The binder covered a largely nonpolar surface of the thiol-disulfide oxidoreductase ResA from Sulfurihydrogenibium, formed by a short helix, the loop after it and nearby strands.

Target sequence: MKKVFFLVLMLFSLSFSKEKTLLLDKFSNPVPLPSDKLIILNFMAYSCGHCMAEIPTIKKVLKEKEFEGKFIVIAFALDGKDNNFKDKDFPIYANNPKNQVLFPIFGTPTTYIINPSGKKLAVVYGALTEENLRKYLREALSKSASGRI

Starting minibinder, 88 residues: MRVKKTVNFIGGDGELIEYLESEGKAYAIVYDRRTGEIELYPISVEDFEESERQVREQQRKNPSLRPSPEEEREMERVREEAIRRYLQ

The predicted pose of the binder on its target:
Amino acid sequence: MKKVFFLVLMLFSLSFSKEKTLLLDKFSNPVPLPSDKLIILNFMAYSCGHCMAEIPTIKKVLKEKEFEGKFIVIAFALDGKDNNFKDKDFPIYANNPKNQVLFPIFGTPTTYIINPSGKKLAVVYGALTEENLRKYLREALSKSASGRI
Amino acid sequence: MRVKKTVNFIGGDGELIEYLESEGKAYAIVYDRRTGEIELYPISVEDFEESERQVREQQRKNPSLRPSPEEEREMERVREEAIRRYLQ
């Protein structure tokens, strides 16, 4: 009786773990996702001029009243050797190539907007402007309000 | 195992990546050309379908994002090795 119960419990546990999309840093540590915000998932490189140039734009737009408190930035540097959290408004992880399995990119910068379960609400290839970022943020909020959160 | 659907592309860091689906299961293969490392990751069929659509759309818009015929042949060899190593 106990052996059959343990087997069923193990099988149930295996099927339950599918719901969380994992992002990893370069050291294969899970990167935590907040449960109560949408995520600006930014794939970049320190050597990428457009990547570095768009950071002030992203931070500025996310502080606007329309968006404040609704989003968090999680960035991954393809050329990062260590995690860099000196800017608390733009934490930069060292990237793990496994992240590109679920989040394909074709250059930097590439920005996804995802919900806490990892659902893709938007993808933007190339540099962000204030105008296009506001557009994608509004789309993501609309999709989130109609289904979840 | 009999591979039913595949799509392959060059990743943003120069690696060869292939999504594949067979018999209701899906996988991603990552081949690091610098080190020769081959990794295989289980993924959901839903994630496969979303990622396949995303990759095919970008490759249609920009054909230079498609692997060369030589890179496709290399990825075929890598797929066979990955299946043998990780899936039997």

The binder's strands lay mainly over target Lys98, Gln100 and Val101, while its first helix ran past target Leu102, Pro104 and Phe106 and reached Tyr112, Lys120 and Tyr125. All structures and changes in binding described here were computed, not measured. Each mutant was compared with its parent sequence, the best design at that point. Mutated residues belong to the binder, and the residues they touched belong to the target.

## Mutant 1

Aspartate 47, a helix residue resting on Leu102, was changed to asparagine. Affinity was estimated to be far lower than that of the parent sequence. Asn47 still met Leu102, but binder Gln54 lost its packing against Pro104 and Tyr112. The negative charge may have helped position the helix.

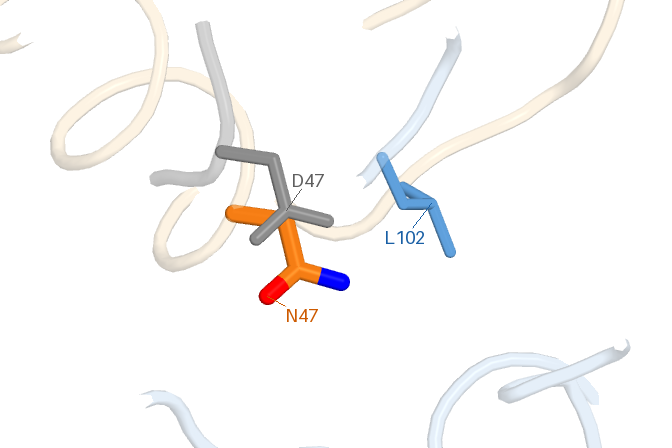
Aspartate 47 to asparagine beside Leu102, with the old side chain gray, the new one orange and the target blue. Throughout, dashed lines are the polar contacts of just the one model drawn; the text goes by what most predictions agree on, which may be fewer bonds.

## Mutant 2

Glutamine 54 was changed to asparagine. This helix residue had packed against Pro104 and Tyr112 and hydrogen-bonded to Tyr112, Lys120 and Tyr125. In silico, affinity declined. Asn54 touched only Tyr125 and the binder shifted, suggesting that the shorter side chain could not span the site.

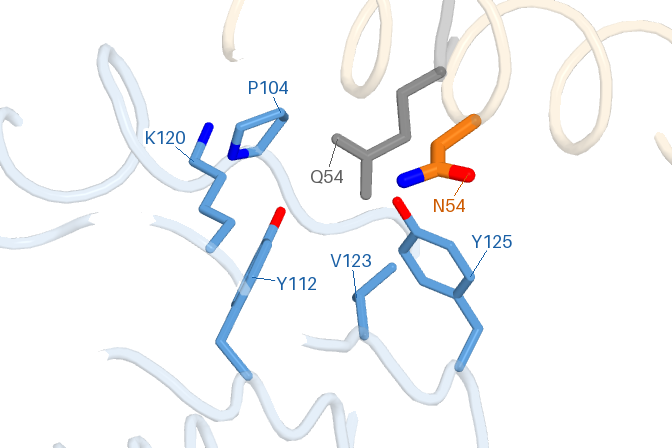
Glutamine 54 to asparagine, with target Pro104, Tyr112, Lys120 and Tyr125.

## Mutant 3

Serine 51, which grazed Val101, Leu102 and Lys120 from the helix, was changed to aspartate. The binder was predicted to stick much less tightly. No reliable binding arrangement emerged, but a carboxylate may be costly to bury beside nonpolar side chains.

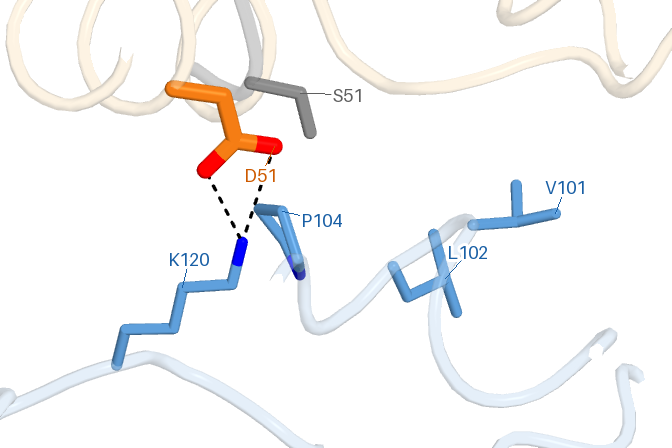
Serine 51 to aspartate, with target Val101, Leu102, Pro104 and Lys120.

## Mutant 4

Glycine 11, in the first strand and only brushing Ile105, was changed to isoleucine. This mutant was predicted to bind more strongly and became the parent sequence. Ile11 lay against Pro97 and Gln100, probably filling space that glycine left empty. Binder Asp47 also gained a salt bridge to target Lys20.

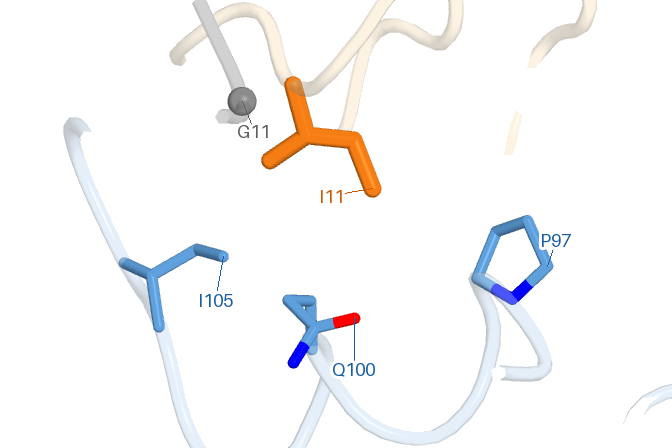
Glycine 11 to isoleucine, with target Pro97, Gln100 and Ile105.

## Mutant 5

Glutamate 50, a helix residue lying against Lys120, was changed to glutamine. Modelled affinity was maintained, and the mutation was not kept. Gln50 made the same contact, so the charge appeared dispensable in this background.

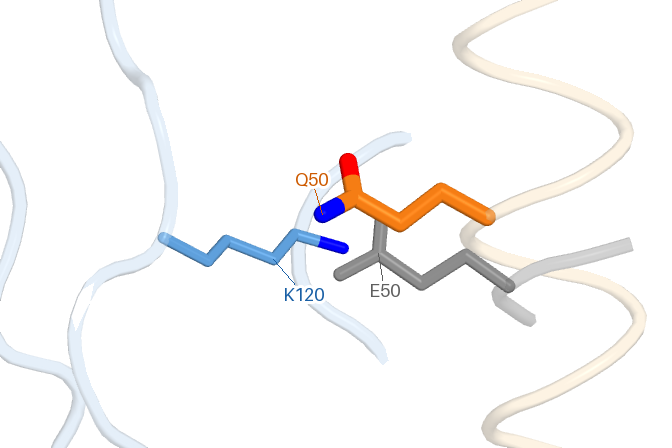
Glutamate 50 to glutamine, with target Lys120.

## Mutant 6

Glutamines 54 and 58 were both changed to tryptophan. Gln54 had touched Pro104 and hydrogen-bonded to Tyr112, Lys120 and Tyr125, while Gln58 had rested on Phe106 and Tyr125. The prediction placed this mutant far below the parent sequence. Trp58 kept its partners, whereas Trp54 met only Val123. Poor fit at position 54 is plausible, although neither mutation was tested alone.

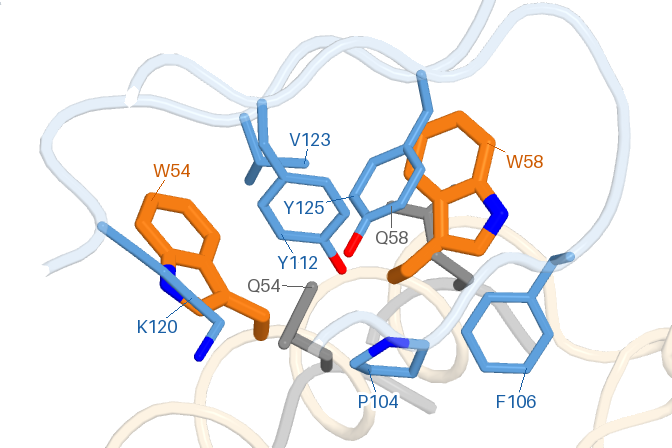
Glutamines 54 and 58 to tryptophan, with target Phe106, Tyr112, Val123 and Tyr125.

## Mutant 7

In the helix, valine 55 was changed to tyrosine and glutamine 58 to isoleucine. Both had touched Phe106, with Val55 also on Pro104 and Gln58 on Tyr125. Estimated affinity was far lower than that of the parent sequence. The complex could not be modelled with confidence. Tyrosine may have crowded the target loop, but either mutation could have been responsible.

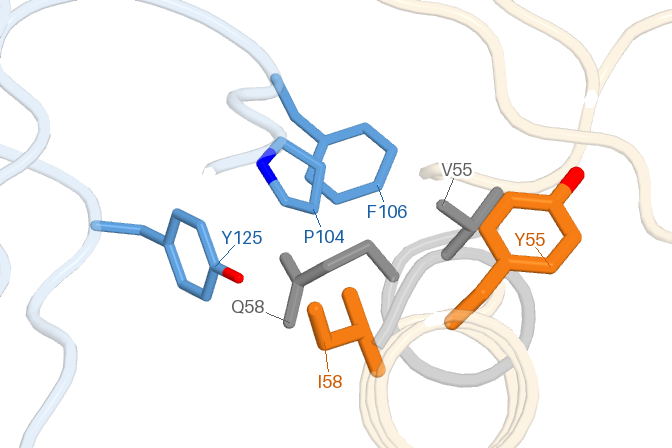
Valine 55 to tyrosine and glutamine 58 to isoleucine, with target Pro104, Phe106 and Tyr125.

## Mutant 8

Glutamine 54, the hydrogen-bonding partner of Tyr112, Lys120 and Tyr125, was changed to phenylalanine. In silico, affinity fell sharply. Phe54 contacted Pro104, Tyr112 and Val123, but the hydrogen bonds were gone and binder Glu50 no longer packed against Lys120. A rigid ring apparently suited this site less than a flexible chain.

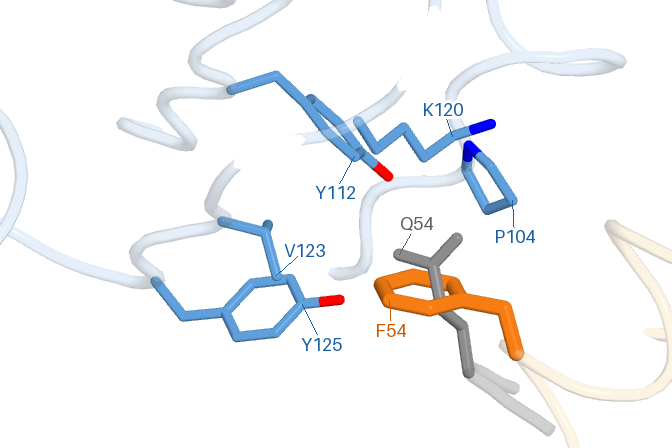
Glutamine 54 to phenylalanine, with target Pro104, Tyr112, Lys120, Val123 and Tyr125.

## Mutant 9

Glycine 14, in the second strand and without a lasting target contact, was changed to tyrosine. The binder was predicted to hold the target more tightly, and the mutation was carried forward. Tyr14 only grazed Leu78, while binder Ile11 gained packing against Ile105. The benefit may have been indirect, since replacing a flexible glycine can steady a strand.

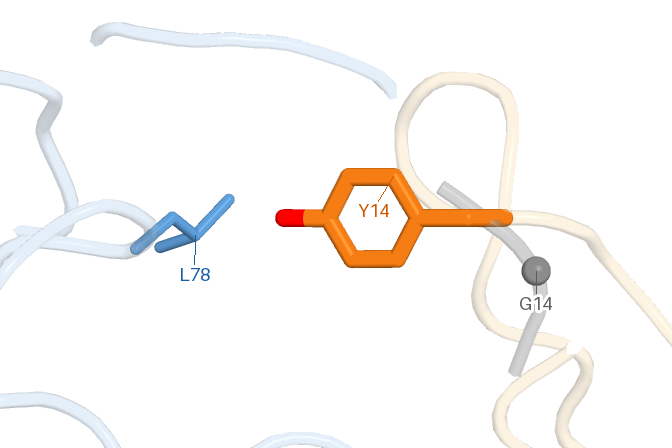
Glycine 14 to tyrosine, with target Leu78.

## Mutant 10

Serine 51, now hydrogen-bonded to the Val101 backbone, was changed to phenylalanine. Computed binding was much weaker than that of the parent sequence. Phe51 reached Leu102 and Pro104, but the hydrogen bond disappeared, as did packing by binder Tyr19, Asp47 and Glu50. The ring probably wedged the surfaces apart.

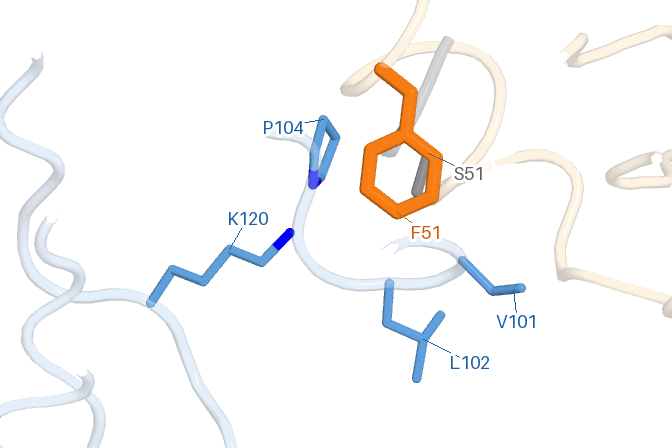
Serine 51 to phenylalanine, with target Val101, Leu102, Pro104 and Lys120.

## Mutant 11

Valine 30, which met Pro97 and Lys98 from the third strand, was changed to leucine. Predicted affinity held about steady, and valine was retained. Leu30 added a contact with Val101, which apparently contributed little.

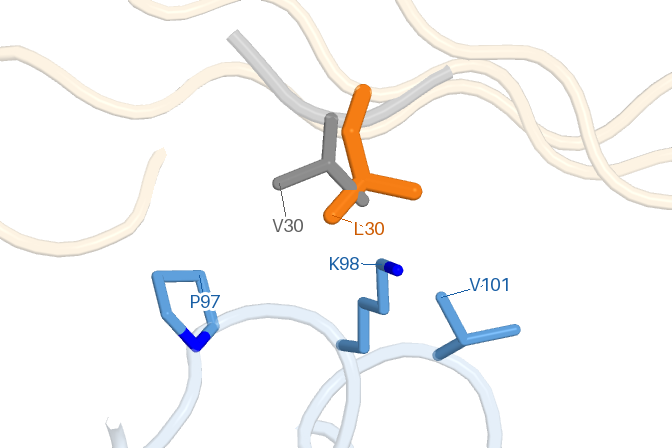
Valine 30 to leucine, with target Pro97, Lys98 and Val101.

## Mutant 12

Glutamate 50 was changed to tyrosine and valine 55 to tryptophan. Glu50 had formed a salt bridge with Lys120, and Val55 had sat against Pro104 and Phe106. The calculation put the pair far below the parent sequence. Tyr50 touched Lys120 and Val123, and Trp55 touched Phe106 and Tyr125. The binder shifted, perhaps to accommodate the added bulk, and its Phe9 and Ile11 lost contacts.

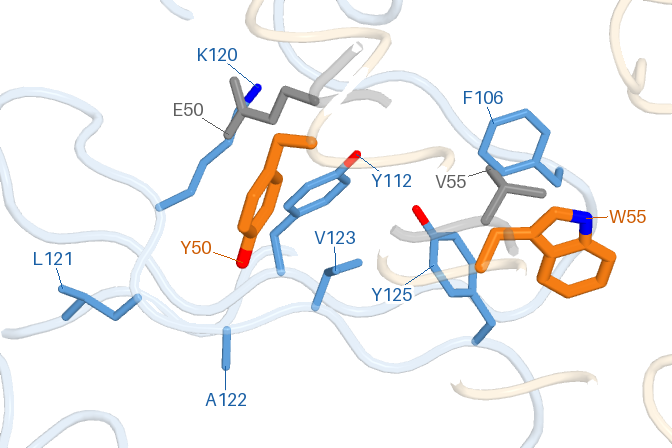
Glutamate 50 to tyrosine and valine 55 to tryptophan near target Phe106, Lys120, Val123 and Tyr125, with the old binder superposed on the new pose.

## Mutant 13

Isoleucine 17, a second-strand residue against Val101, was changed to glutamine. Affinity was estimated to be lower than that of the parent sequence. Gln17 touched Gln100 and hydrogen-bonded to the Pro97 backbone, which seemingly did not repay the lost nonpolar contact.

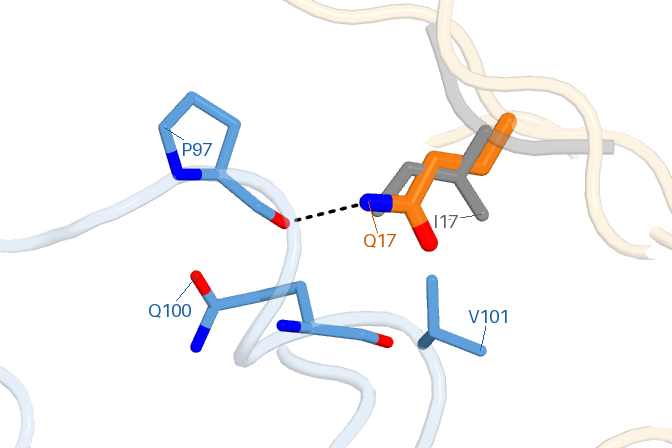
Isoleucine 17 to glutamine, with target Pro97, Gln100 and Val101.

## Mutant 14

Valine 55, seated on Pro104 and Phe106, was changed to lysine. In silico, affinity dropped steeply. The binder could not be placed reliably, possibly because a long, charged side chain was incompatible with this nonpolar patch.

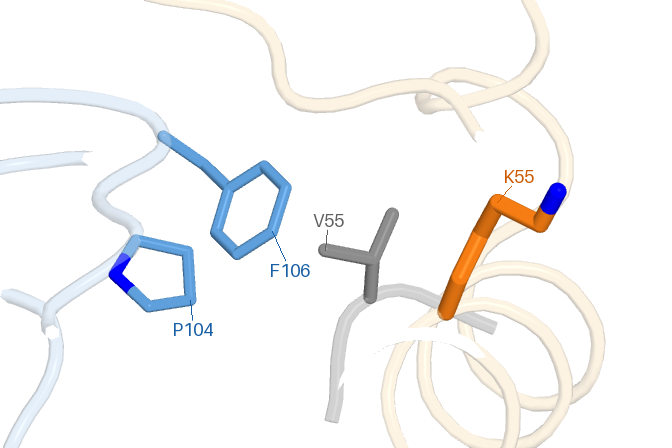
Valine 55 to lysine near target Pro104 and Phe106, with the mutant superposed on the earlier pose.

## Mutant 15

In the strands, phenylalanine 9 was changed to tyrosine and alanine 28 to lysine. Phe9 had covered Pro104 and Phe106, and Ala28 had touched Val101. The binder was predicted to stick far less tightly. Tyr9 kept only Phe106, and in a shifted complex Lys28 hydrogen-bonded to the Gln100 backbone while binder Tyr19 lost that bond. Both mutations added polarity at nonpolar contacts, so either may have contributed.

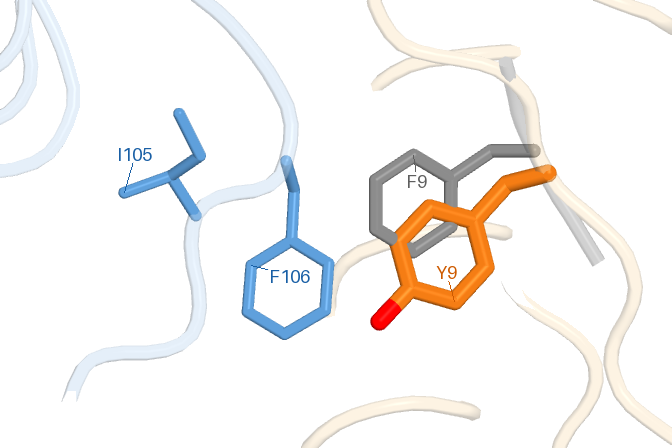
Phenylalanine 9 to tyrosine near target Ile105 and Phe106, with the old binder superposed on the new pose.

## Mutant 16

Serine 51 was changed to valine and glutamine 54 to methionine. Ser51 had hydrogen-bonded to the Val101 backbone, and Gln54 to Tyr112, Lys120 and Tyr125. This mutant was computed to bind more strongly, and both mutations were kept. Val51 rested on Leu102, and Met54 lay against Pro104, Tyr112 and Lys120. Well-fitted nonpolar packing apparently outweighed the lost hydrogen bonds, although the share of each mutation was not resolved.

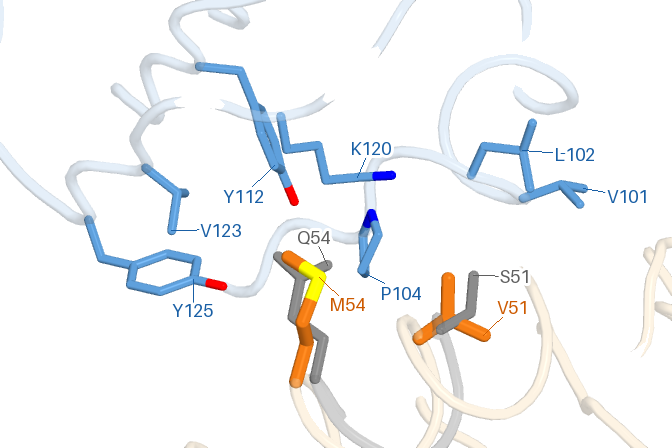
Serine 51 to valine and glutamine 54 to methionine, with target Leu102, Pro104, Tyr112 and Lys120.

## Mutant 17

Serine 44, a loop residue with no persistent target contact, was changed to threonine. Predicted affinity decreased relative to the parent sequence. Thr44 did not engage the target either, so the contacts offered no explanation.

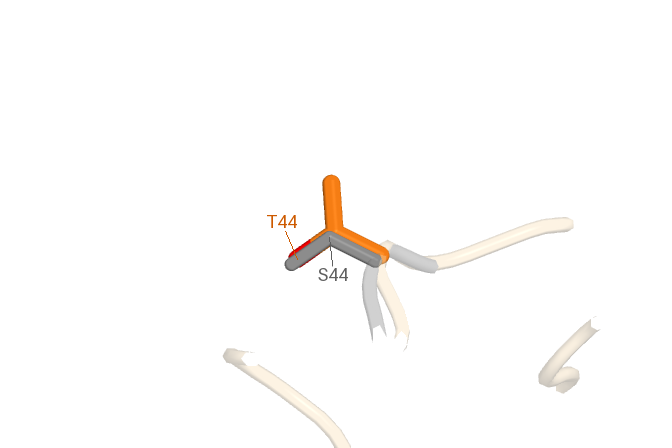
Serine 44 to threonine, with no target residue near enough to draw.

## Final design

The best design was mutant 16, which combined glycine 11 to isoleucine, glycine 14 to tyrosine, serine 51 to valine and glutamine 54 to methionine. It was predicted to bind far better than the starting design, with a confidently modelled interface.

Final sequence: MRVKKTVNFIIGDYELIEYLESEGKAYAIVYDRRTGEIELYPISVEDFEEVERMVREQQRKNPSLRPSPEEEREMERVREEAIRRYLQ

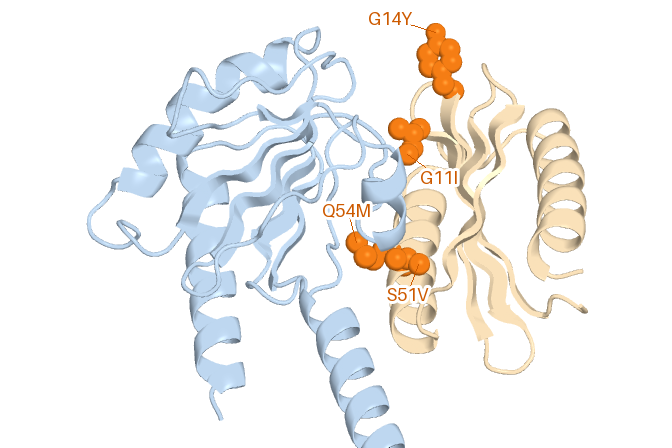
The final complex, with the target pale blue, the binder pale orange and the mutated side chains as orange spheres.

The predictions favored close nonpolar coverage of the target's helix and loop: binder Phe9 and Val55 on Pro104 and Phe106, Ile11 on Gln100 and Ile105, Ala28 on Val101, and Val51 on Leu102. Polar contacts accompanied this core, with binder Tyr19 bonding to the backbone of Gln100 and Val101, and binder Glu39 and Glu50 pairing with target Lys98 and Lys120, respectively.

On the binder, the preferred side chains were small and uncharged at position 51, long and flexible at 54, and compact and nonpolar at 55, along with aspartate at 47, isoleucine at 17 and tyrosine rather than glycine at 14. The predictions disfavored aspartate or phenylalanine at 51, a shortened or aromatic side chain at 54, and lysine at 55, as well as both double mutants that placed a ring at 55.